The target is the conjugal transfer nickase/helicase domain-containing protein from Yersinia alsatica.

Target sequence: MKRDRHYQQDNGNRKIYVSAEKSRTPITDGIGEHFWQWLLDGCHSGSLAMNTPESRIHFIAGFIFLHSPGIFYQYKSENPSKTIEKPILQKAFERLGRHRRDKGTLYCCYLYKEKAGEGQFKKMSGYLIVTTKLFNHGAIPQDNPLLVIKPNTMI

Starting minibinder sequence: NSPKDKAIAKKLEKRAKKIAKRAINLFDRVDSGDYEGAREEYRQLRKEYREVRKAFRKSPVKDDKAIKSLLKLLRDVLKDIRKLLRQ

Predicted structure:
């Protein structure tokens, strides 16, 4: 990849603009819980695709992998009355603290086309969540046999 | 405000959501390294975006916040796809 020097700093978007009224509930707290509940409801009802090549939710080795940034774009498209910017939504999710943390970096997964470890694959970055945080009742979906978690290899 | 306006808003919102879903799918494919047919699909999505935006601007519900939000999301996603396709 050529160097993308355009990581434009949208600068400090964690400065949620407080309109100076006494809003005591930061917008990120409420939206993070709504995002989580959206995941939980969608996984339970089947309205969120799982374990398919186009899905943003995959199961592997006791974890749920959430593809970023796609999962947040999907949330926004399904919840347009929540007029929130993607970076703020993503940070609100992270502040819930329900994902695995590994030095603040996202996990990398390869999704293979035909057989894990061989041939063509898609490279995805995202979050790992212990499966029981979203599926503490009922059947846990089977693992995606084409998904491989890659070690953080620090380039 | 009127039942007719609500029906128009629902139709436009549904249309914008469908286009946004396809755009987000294309973004995920390109971001993951799958460029098969991506430029052609990008051009089609841009055309559909322009058409729904035009329909929205001509509608009695052109101040609807949810539809505005969907169109902005769609514009942002299409911009990100374009950036990936240039590389």
């Amino acid at each position: 990849m050529k160097r993308d020097r355009h990581y434009q700093q949208d600068n400090g978007n964690r400065k949620i603009y407080v309109s100076a009224e006494k809003s005591r509930t930061p917008i990120t707290d409420g939206i993070g819980e709504h995002f989580w509940q959206w995941l939980l409801d969608g996984c339970h009802s089947g309205s969120l695709a799982m374990n398919t090549p186009e899905s943003r939710i995959h199961f592997i080795a006791g974890f749920i992998f959430l593809h970023s940034p796609g999962i947040f774009y999907q949330y926004k498209s399904e919840n347009p009355s929540k007029t929130i910017e993607k970076p703020i939504l993503q940070k609100a999710f992270e502040r819930l603290g329900r994902h695995r943390r590994d030095k603040g970096t996202l996990y990398c997964c390869y999704l293979y086309k035909e057989k894990a470890g061989e041939g063509q694959f898609k490279k995805m970055s995202g979050y790992l969540i212990v499966t029981t945080k979203l599926f503490n009742h009922g059947a846990i979906p089977q693992d995606n046999p084409l998904l491989v978690i890659k070690p953080n290899t620090m380039i | 405000n009127s039942p007719k306006d609500k029906a128009i808003a629902k139709k436009l919102e549904k249309r914008a959501k469908k286009i946004a879903k396809r755009a987000i799918n294309l973004f995920d494919r390109v971001d993951s390294g799958d460029y098969e047919g991506a430029r052609e699909e990008y051009r089609q999505l841009r055309k559909e975006y322009r058409e729904v935006r035009k329909a929205f601007r001509k509608s009695p519900v052109k101040d609807d916040k949810a539809i505005k939000s969907l169109l902005k999301l769609l514009r942002d996603v299409l911009k990100d796809i374009r950036k990936l396709l240039r590389q």

All structures and mutation effects described here are computed predictions, not measurements.

The first step is Phe27Ile/Ala66Gly. Phe27, in the binder's first helix, rests against target Pro69 and Tyr73, while Ala66, in its third helix, touches target Pro80. The pair is expected to weaken binding greatly, and the starting design stays. No reliable bound arrangement emerges. Losing the aromatic ring or loosening a helix with glycine could each be responsible.

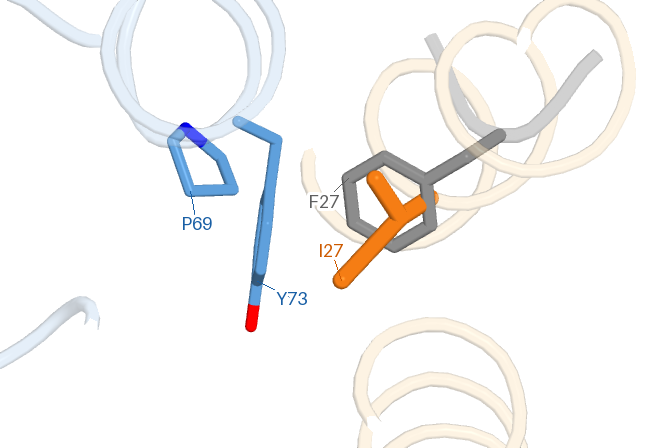
Phe27Ile beside target Pro69 and Tyr73, with the old side chain in gray, the new one in orange and target residues in blue. Dashes in these pictures mark polar contacts in a single prediction; some don't hold up in repeat predictions, and the text doesn't count them.

Next, Asp28Asn alters a first-helix residue that forms a salt bridge with target Arg56 and lies against target His67. Predicted recognition of the target is far poorer in this variant, and it is dropped. The binder can no longer be placed with confidence. Asparagine has nearly the shape of aspartate but no charge, so the attraction to arginine probably matters.

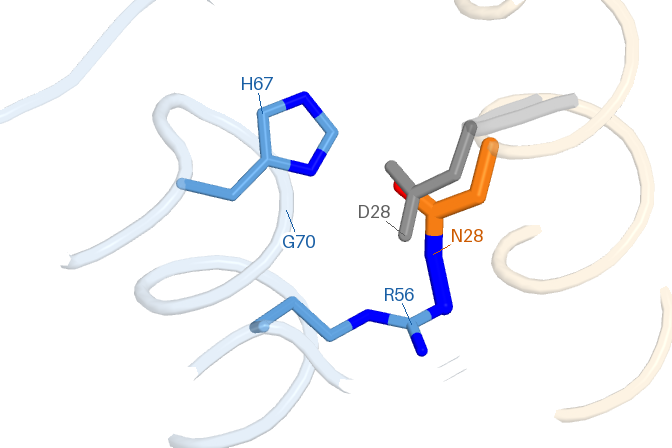
Asp28Asn with target Arg56, His67 and Gly70.

The change is now Leu73Ala, at a third-helix leucine that contacts target Tyr73, Lys76 and Ser77. The binder's predicted hold becomes much looser, so leucine stays. The complex is left uncertain, plausibly because alanine's lone methyl group cannot cover the surface that leucine does.

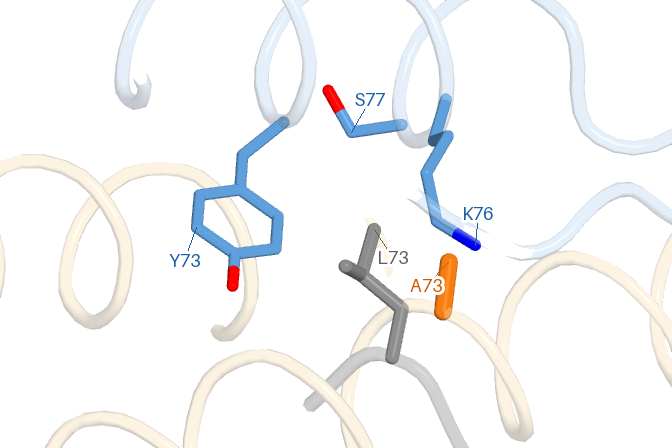
Leu73Ala with target Tyr73, Lys76 and Ser77.

Ser32Lys replaces a small first-helix residue that sits against target Lys122. In the prediction, it appears to impair binding severely and is not kept. There is no dependable pose to inspect, but a long, positive side chain beside a target lysine could bring both crowding and repulsion.

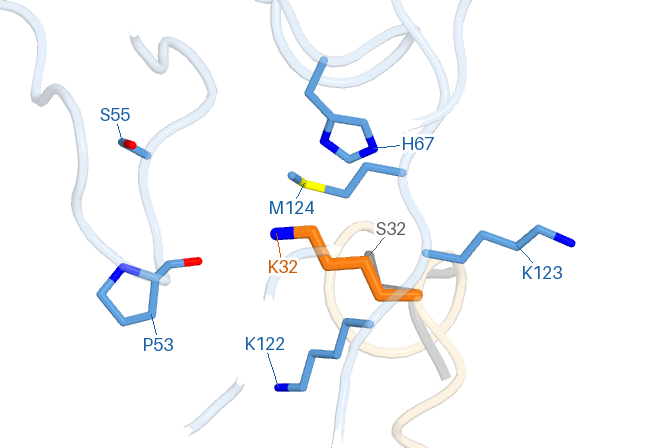
Ser32Lys among target residues including His67, Lys122, Lys123 and Met124.

Leu70Val/Gln87Val changes a third-helix leucine touching target Ser77 and Pro80, along with the binder's last residue, which has no stable target contact. Carrying both, the binder is predicted to bind far more weakly than the best design so far, and both are discarded. Its placement becomes unreliable. Valine has less reach than leucine and suits helices less well, but either mutation could be the cause.

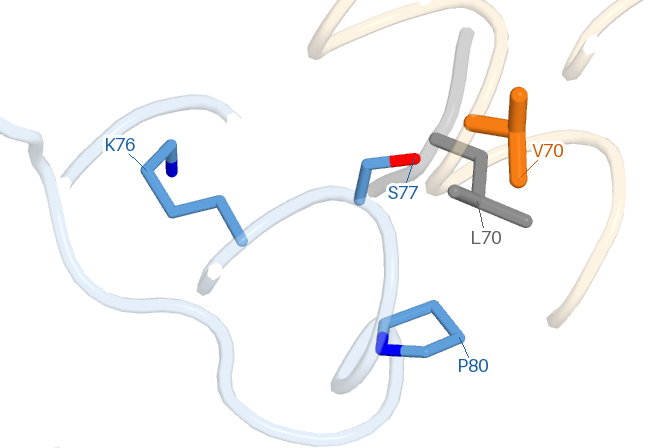
Leu70Val with target Lys76, Ser77 and Pro80.

In the first helix, Asn25Tyr/Phe27Ala replaces an asparagine hydrogen-bonded to target Arg56 and the ring lying on target Pro69 and Tyr73. As far as predicted binding goes, the pair is highly detrimental and is set aside. No convincing complex is found. The loss may come from the missing hydrogen bond, the added bulk of tyrosine or the missing phenylalanine ring.

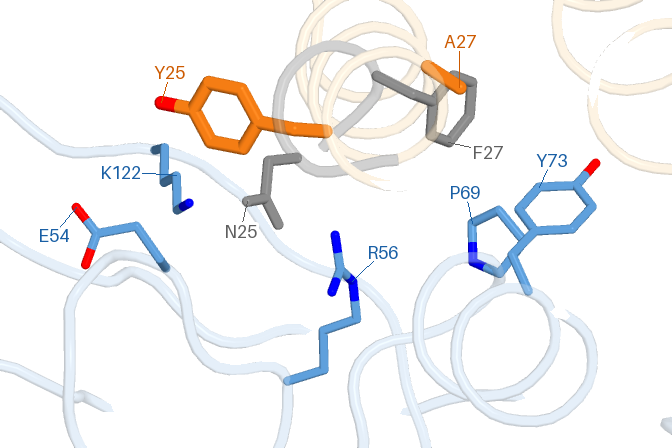
Asn25Tyr/Phe27Ala with target Glu54, Arg56, Pro69, Tyr73 and Lys122.

Ile24Val trims one carbon from a first-helix side chain that leans on target Tyr73. It is expected to weaken binding sharply, so isoleucine remains. The variant has no trustworthy pose, which suggests that even a small gap beside the tyrosine ring is costly.

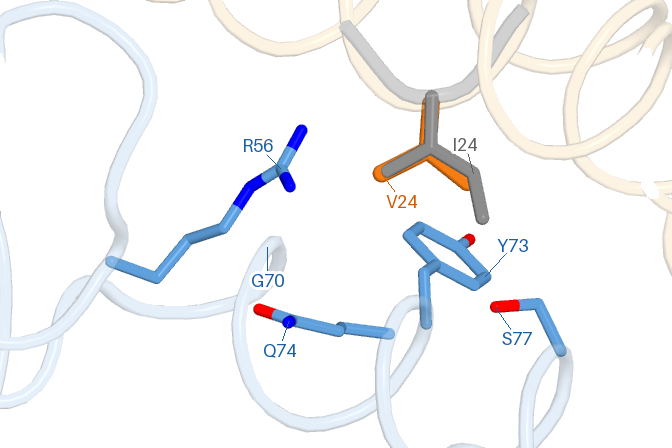
Ile24Val among target residues including Gly70, Tyr73 and Gln74.

Gln87Trp puts a large aromatic group on the binder's terminal loop residue, which makes no lasting contact with the target. Computed recognition is much poorer, and the starting sequence remains the best design so far. The binder's position is again uncertain, and the contacts do not explain why. The starting prediction may simply be easy to upset, a reason for caution about the preceding explanations.

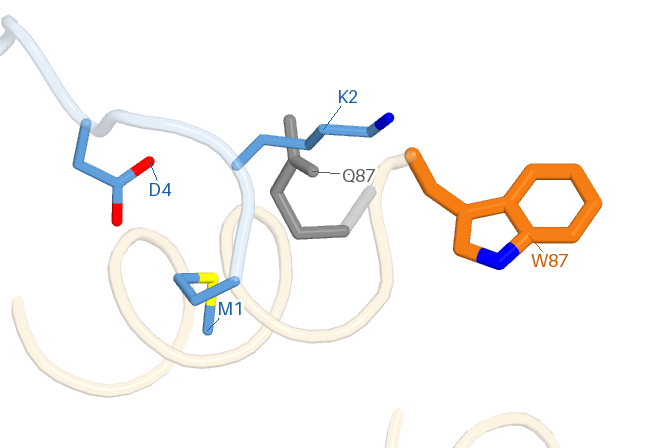
Gln87Trp, with the variant laid onto the earlier design's pose, near target Met1, Lys2 and Asp4.

The next change is Glu13Ala, at a first-helix residue that only grazes target Pro80. The modelled hold is about as tight as before, and the mutation is not carried forward. Ala13 has no steady partner, and target Pro80 gains contact with binder Ser69 while losing binder Lys17. The glutamate seems to contribute little.

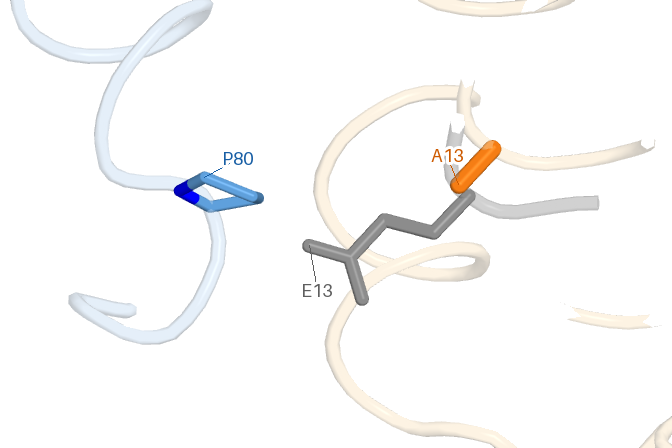
Glu13Ala with target Pro80.

Ala66Val/Leu74Ile alters two third-helix residues: Ala66 touches target Pro80, whereas Leu74 has no consistent target contact. The pair appears to improve predicted binding and becomes the best design so far. Val66 meets target Pro80 and Ser81, binder Ser69 settles against that proline, and Ile74 still lacks a regular partner. Valine's extra nonpolar surface is a plausible reason, although an indirect effect of Ile74 cannot be excluded.

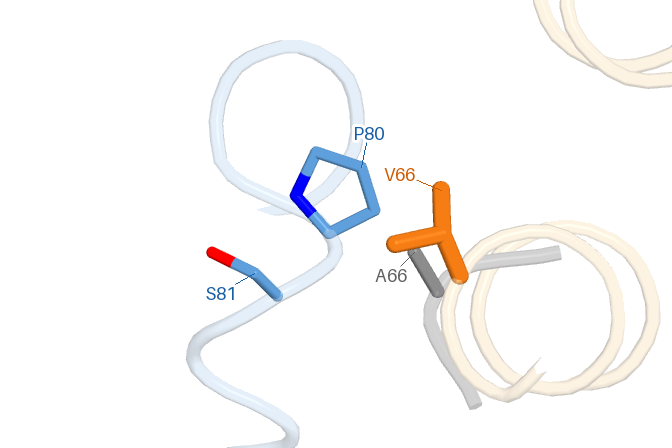
Ala66Val with target Pro80 and Ser81.

On this new background comes Ser69Lys/Val77Thr, also in the third helix. Ser69 touches target Pro80 and hydrogen-bonds to its backbone, and Val77 rests on target Tyr73. Carrying the pair, the binder is greatly impaired in predicted binding, so neither is kept. No well-defined pose results. Lysine might fit poorly by the proline, or threonine's hydroxyl might be unwelcome where a methyl group met the tyrosine.

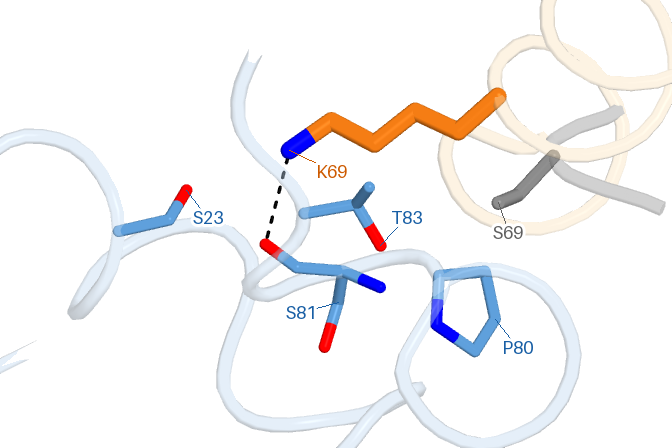
Ser69Lys with target Ser23, Pro80, Ser81 and Thr83.

Leu73Ile reshapes the binder side chain spanning target Tyr73, Lys76 and Ser77. For computed binding, the mutation is strongly detrimental, and leucine is retained. Of those three partners, Ile73 keeps only Lys76. Isoleucine is as large as leucine but branches nearer the backbone, so this step and Leu73Ala together suggest that the site needs leucine's particular shape and reach.

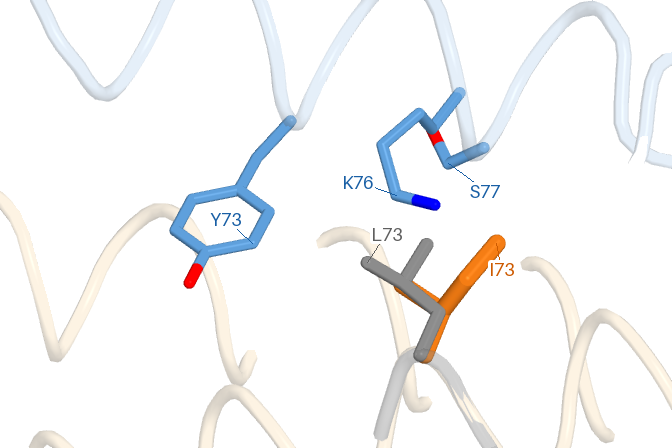
Leu73Ile with target Tyr73, Lys76 and Ser77.

Ser69Gln lengthens the binder residue that touches target Pro80 and bonds to its backbone. It is expected to improve binding and joins the best design so far. Gln69 gives up the hydrogen bond, stays against the proline and extends to target Thr83. The extra reach may help in this sequence, though it trades one interaction for another.

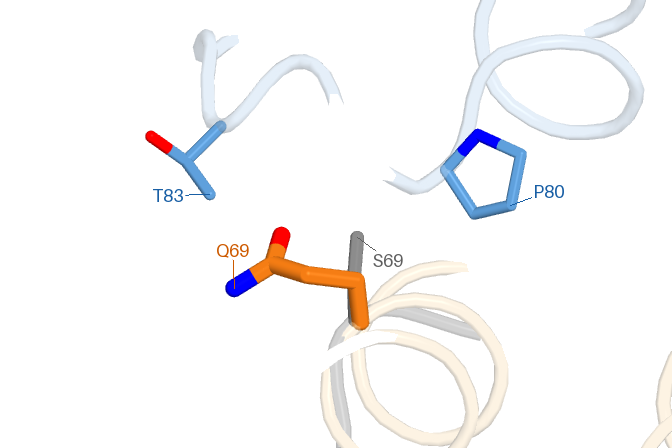
Ser69Gln with target Pro80 and Thr83.

Lys21Asp reverses the charge of a first-helix residue with no persistent target contact. Predicted recognition is better in this variant, which becomes the best design so far. Asp21 hydrogen-bonds to target Ser77, and binder Lys17 now lies against target Glu78. A carboxylate is a good acceptor for a serine hydroxyl, so the new bond probably helps secure the first helix.

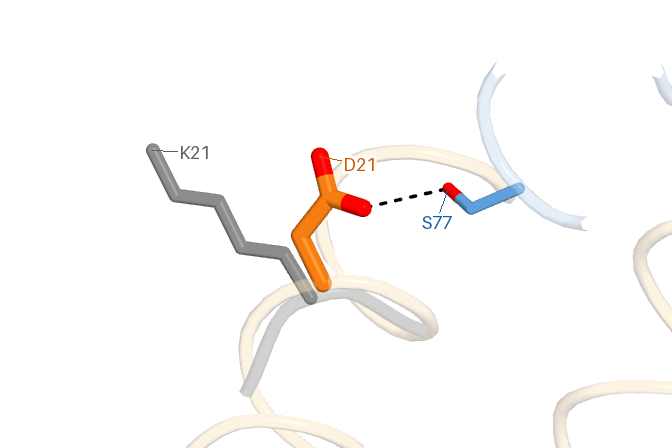
Lys21Asp with target Ser77.

With Asp21 in place, the change is Gln69Ser, restoring serine where glutamine contacts target Pro80 and Thr83. The predicted hold is neither clearly tighter nor looser, so glutamine stays. Serine loses the threonine contact but still touches the proline and regains the bond to its backbone. The two arrangements seem comparable here, so glutamine's earlier advantage may depend on the rest of the sequence.

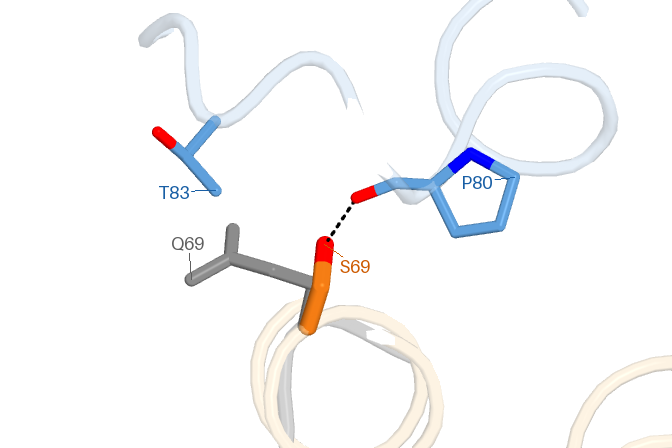
Gln69Ser with target Pro80 and Thr83.

Leu70Pro replaces a third-helix leucine that at this stage rests on target Pro80. In the prediction, it appears to impair binding heavily and is rejected. Binder Pro70 makes no sustained target contact, and the binder adopts a different pose. Proline lacks the backbone amide hydrogen that helices use for bonding, so distortion probably compounds the loss of leucine's packing.

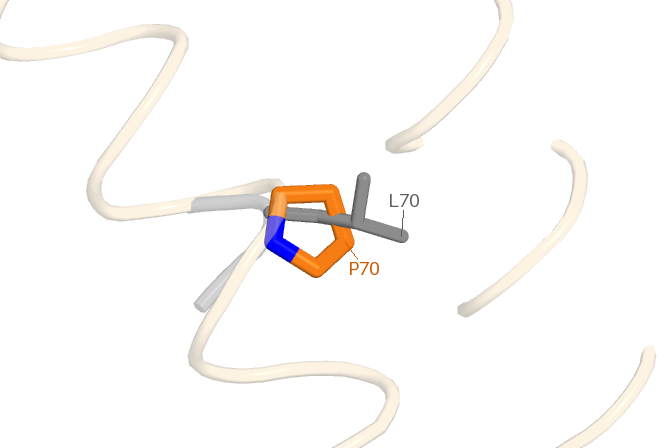
Leu70Pro, with the old binder laid onto the new pose and no target residue close enough to be drawn.

Leu70Gly removes that same side chain from beside target Pro80. Carrying it, the binder is predicted to bind more weakly than the best design so far, and leucine stays. Gly70 has no stable target contact, binder Gln69 loses target Pro80, and binder Phe27 loses target Tyr73. The gap, or glycine's flexibility, may unsettle the seating of both contacting helices.

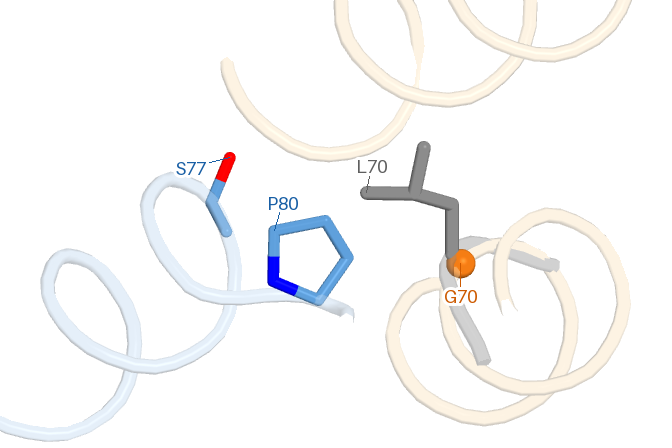
Leu70Gly with target Ser77 and Pro80.

The best design overall carries Lys21Asp/Ala66Val/Ser69Gln/Leu74Ile. It is predicted to bind far better than the starting design, with a confidently modelled interface.

Final sequence: NSPKDKAIAKKLEKRAKKIADRAINLFDRVDSGDYEGAREEYRQLRKEYREVRKAFRKSPVKDDKVIKQLLKLIRDVLKDIRKLLRQ

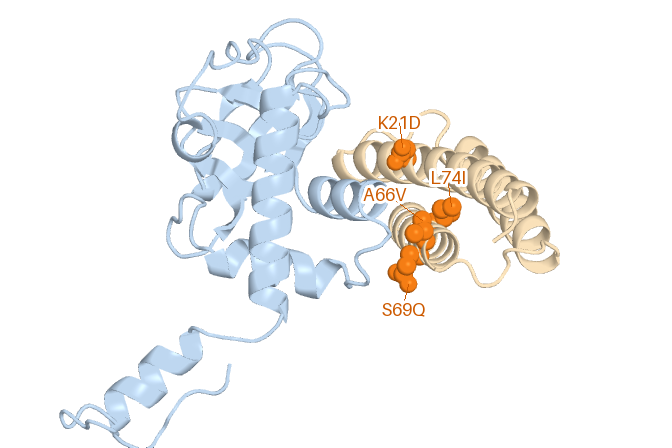
The whole final complex, with the target in pale blue, the binder in pale orange and the side chains that differ from the start as orange spheres.

Against this target, the predictions favor a closely fitted nonpolar patch around target Tyr73, made of binder Ile24, Phe27, Leu73 and Val77, with binder Asp80 hydrogen-bonding to the tyrosine. Single mutations support Ile24 and Leu73; Phe27 and Val77 change only in pairs, and Asp80 is untested. Around target Pro80, they favor leucine at binder position 70, glutamine or serine at 69, and valine at 66, whose benefit is seen only together with Ile74.

Among polar contacts, they favor aspartate at binder position 28 for target Arg56, which binder Asn25 also engages, and aspartate at 21 for target Ser77. In the final complex, binder Ser32 touches target Lys122 and bonds to the backbone of target Lys123. Target Glu85 forms a salt bridge with binder Lys72 but sits near the like charge of binder Asp76, and neither binder position is tested.

The predictions argue against neutralizing binder Asp28, shortening Ile24, shrinking or rebranching Leu73, and placing lysine at 32, proline or glycine at 70 or, for unexplained reasons, tryptophan at 87.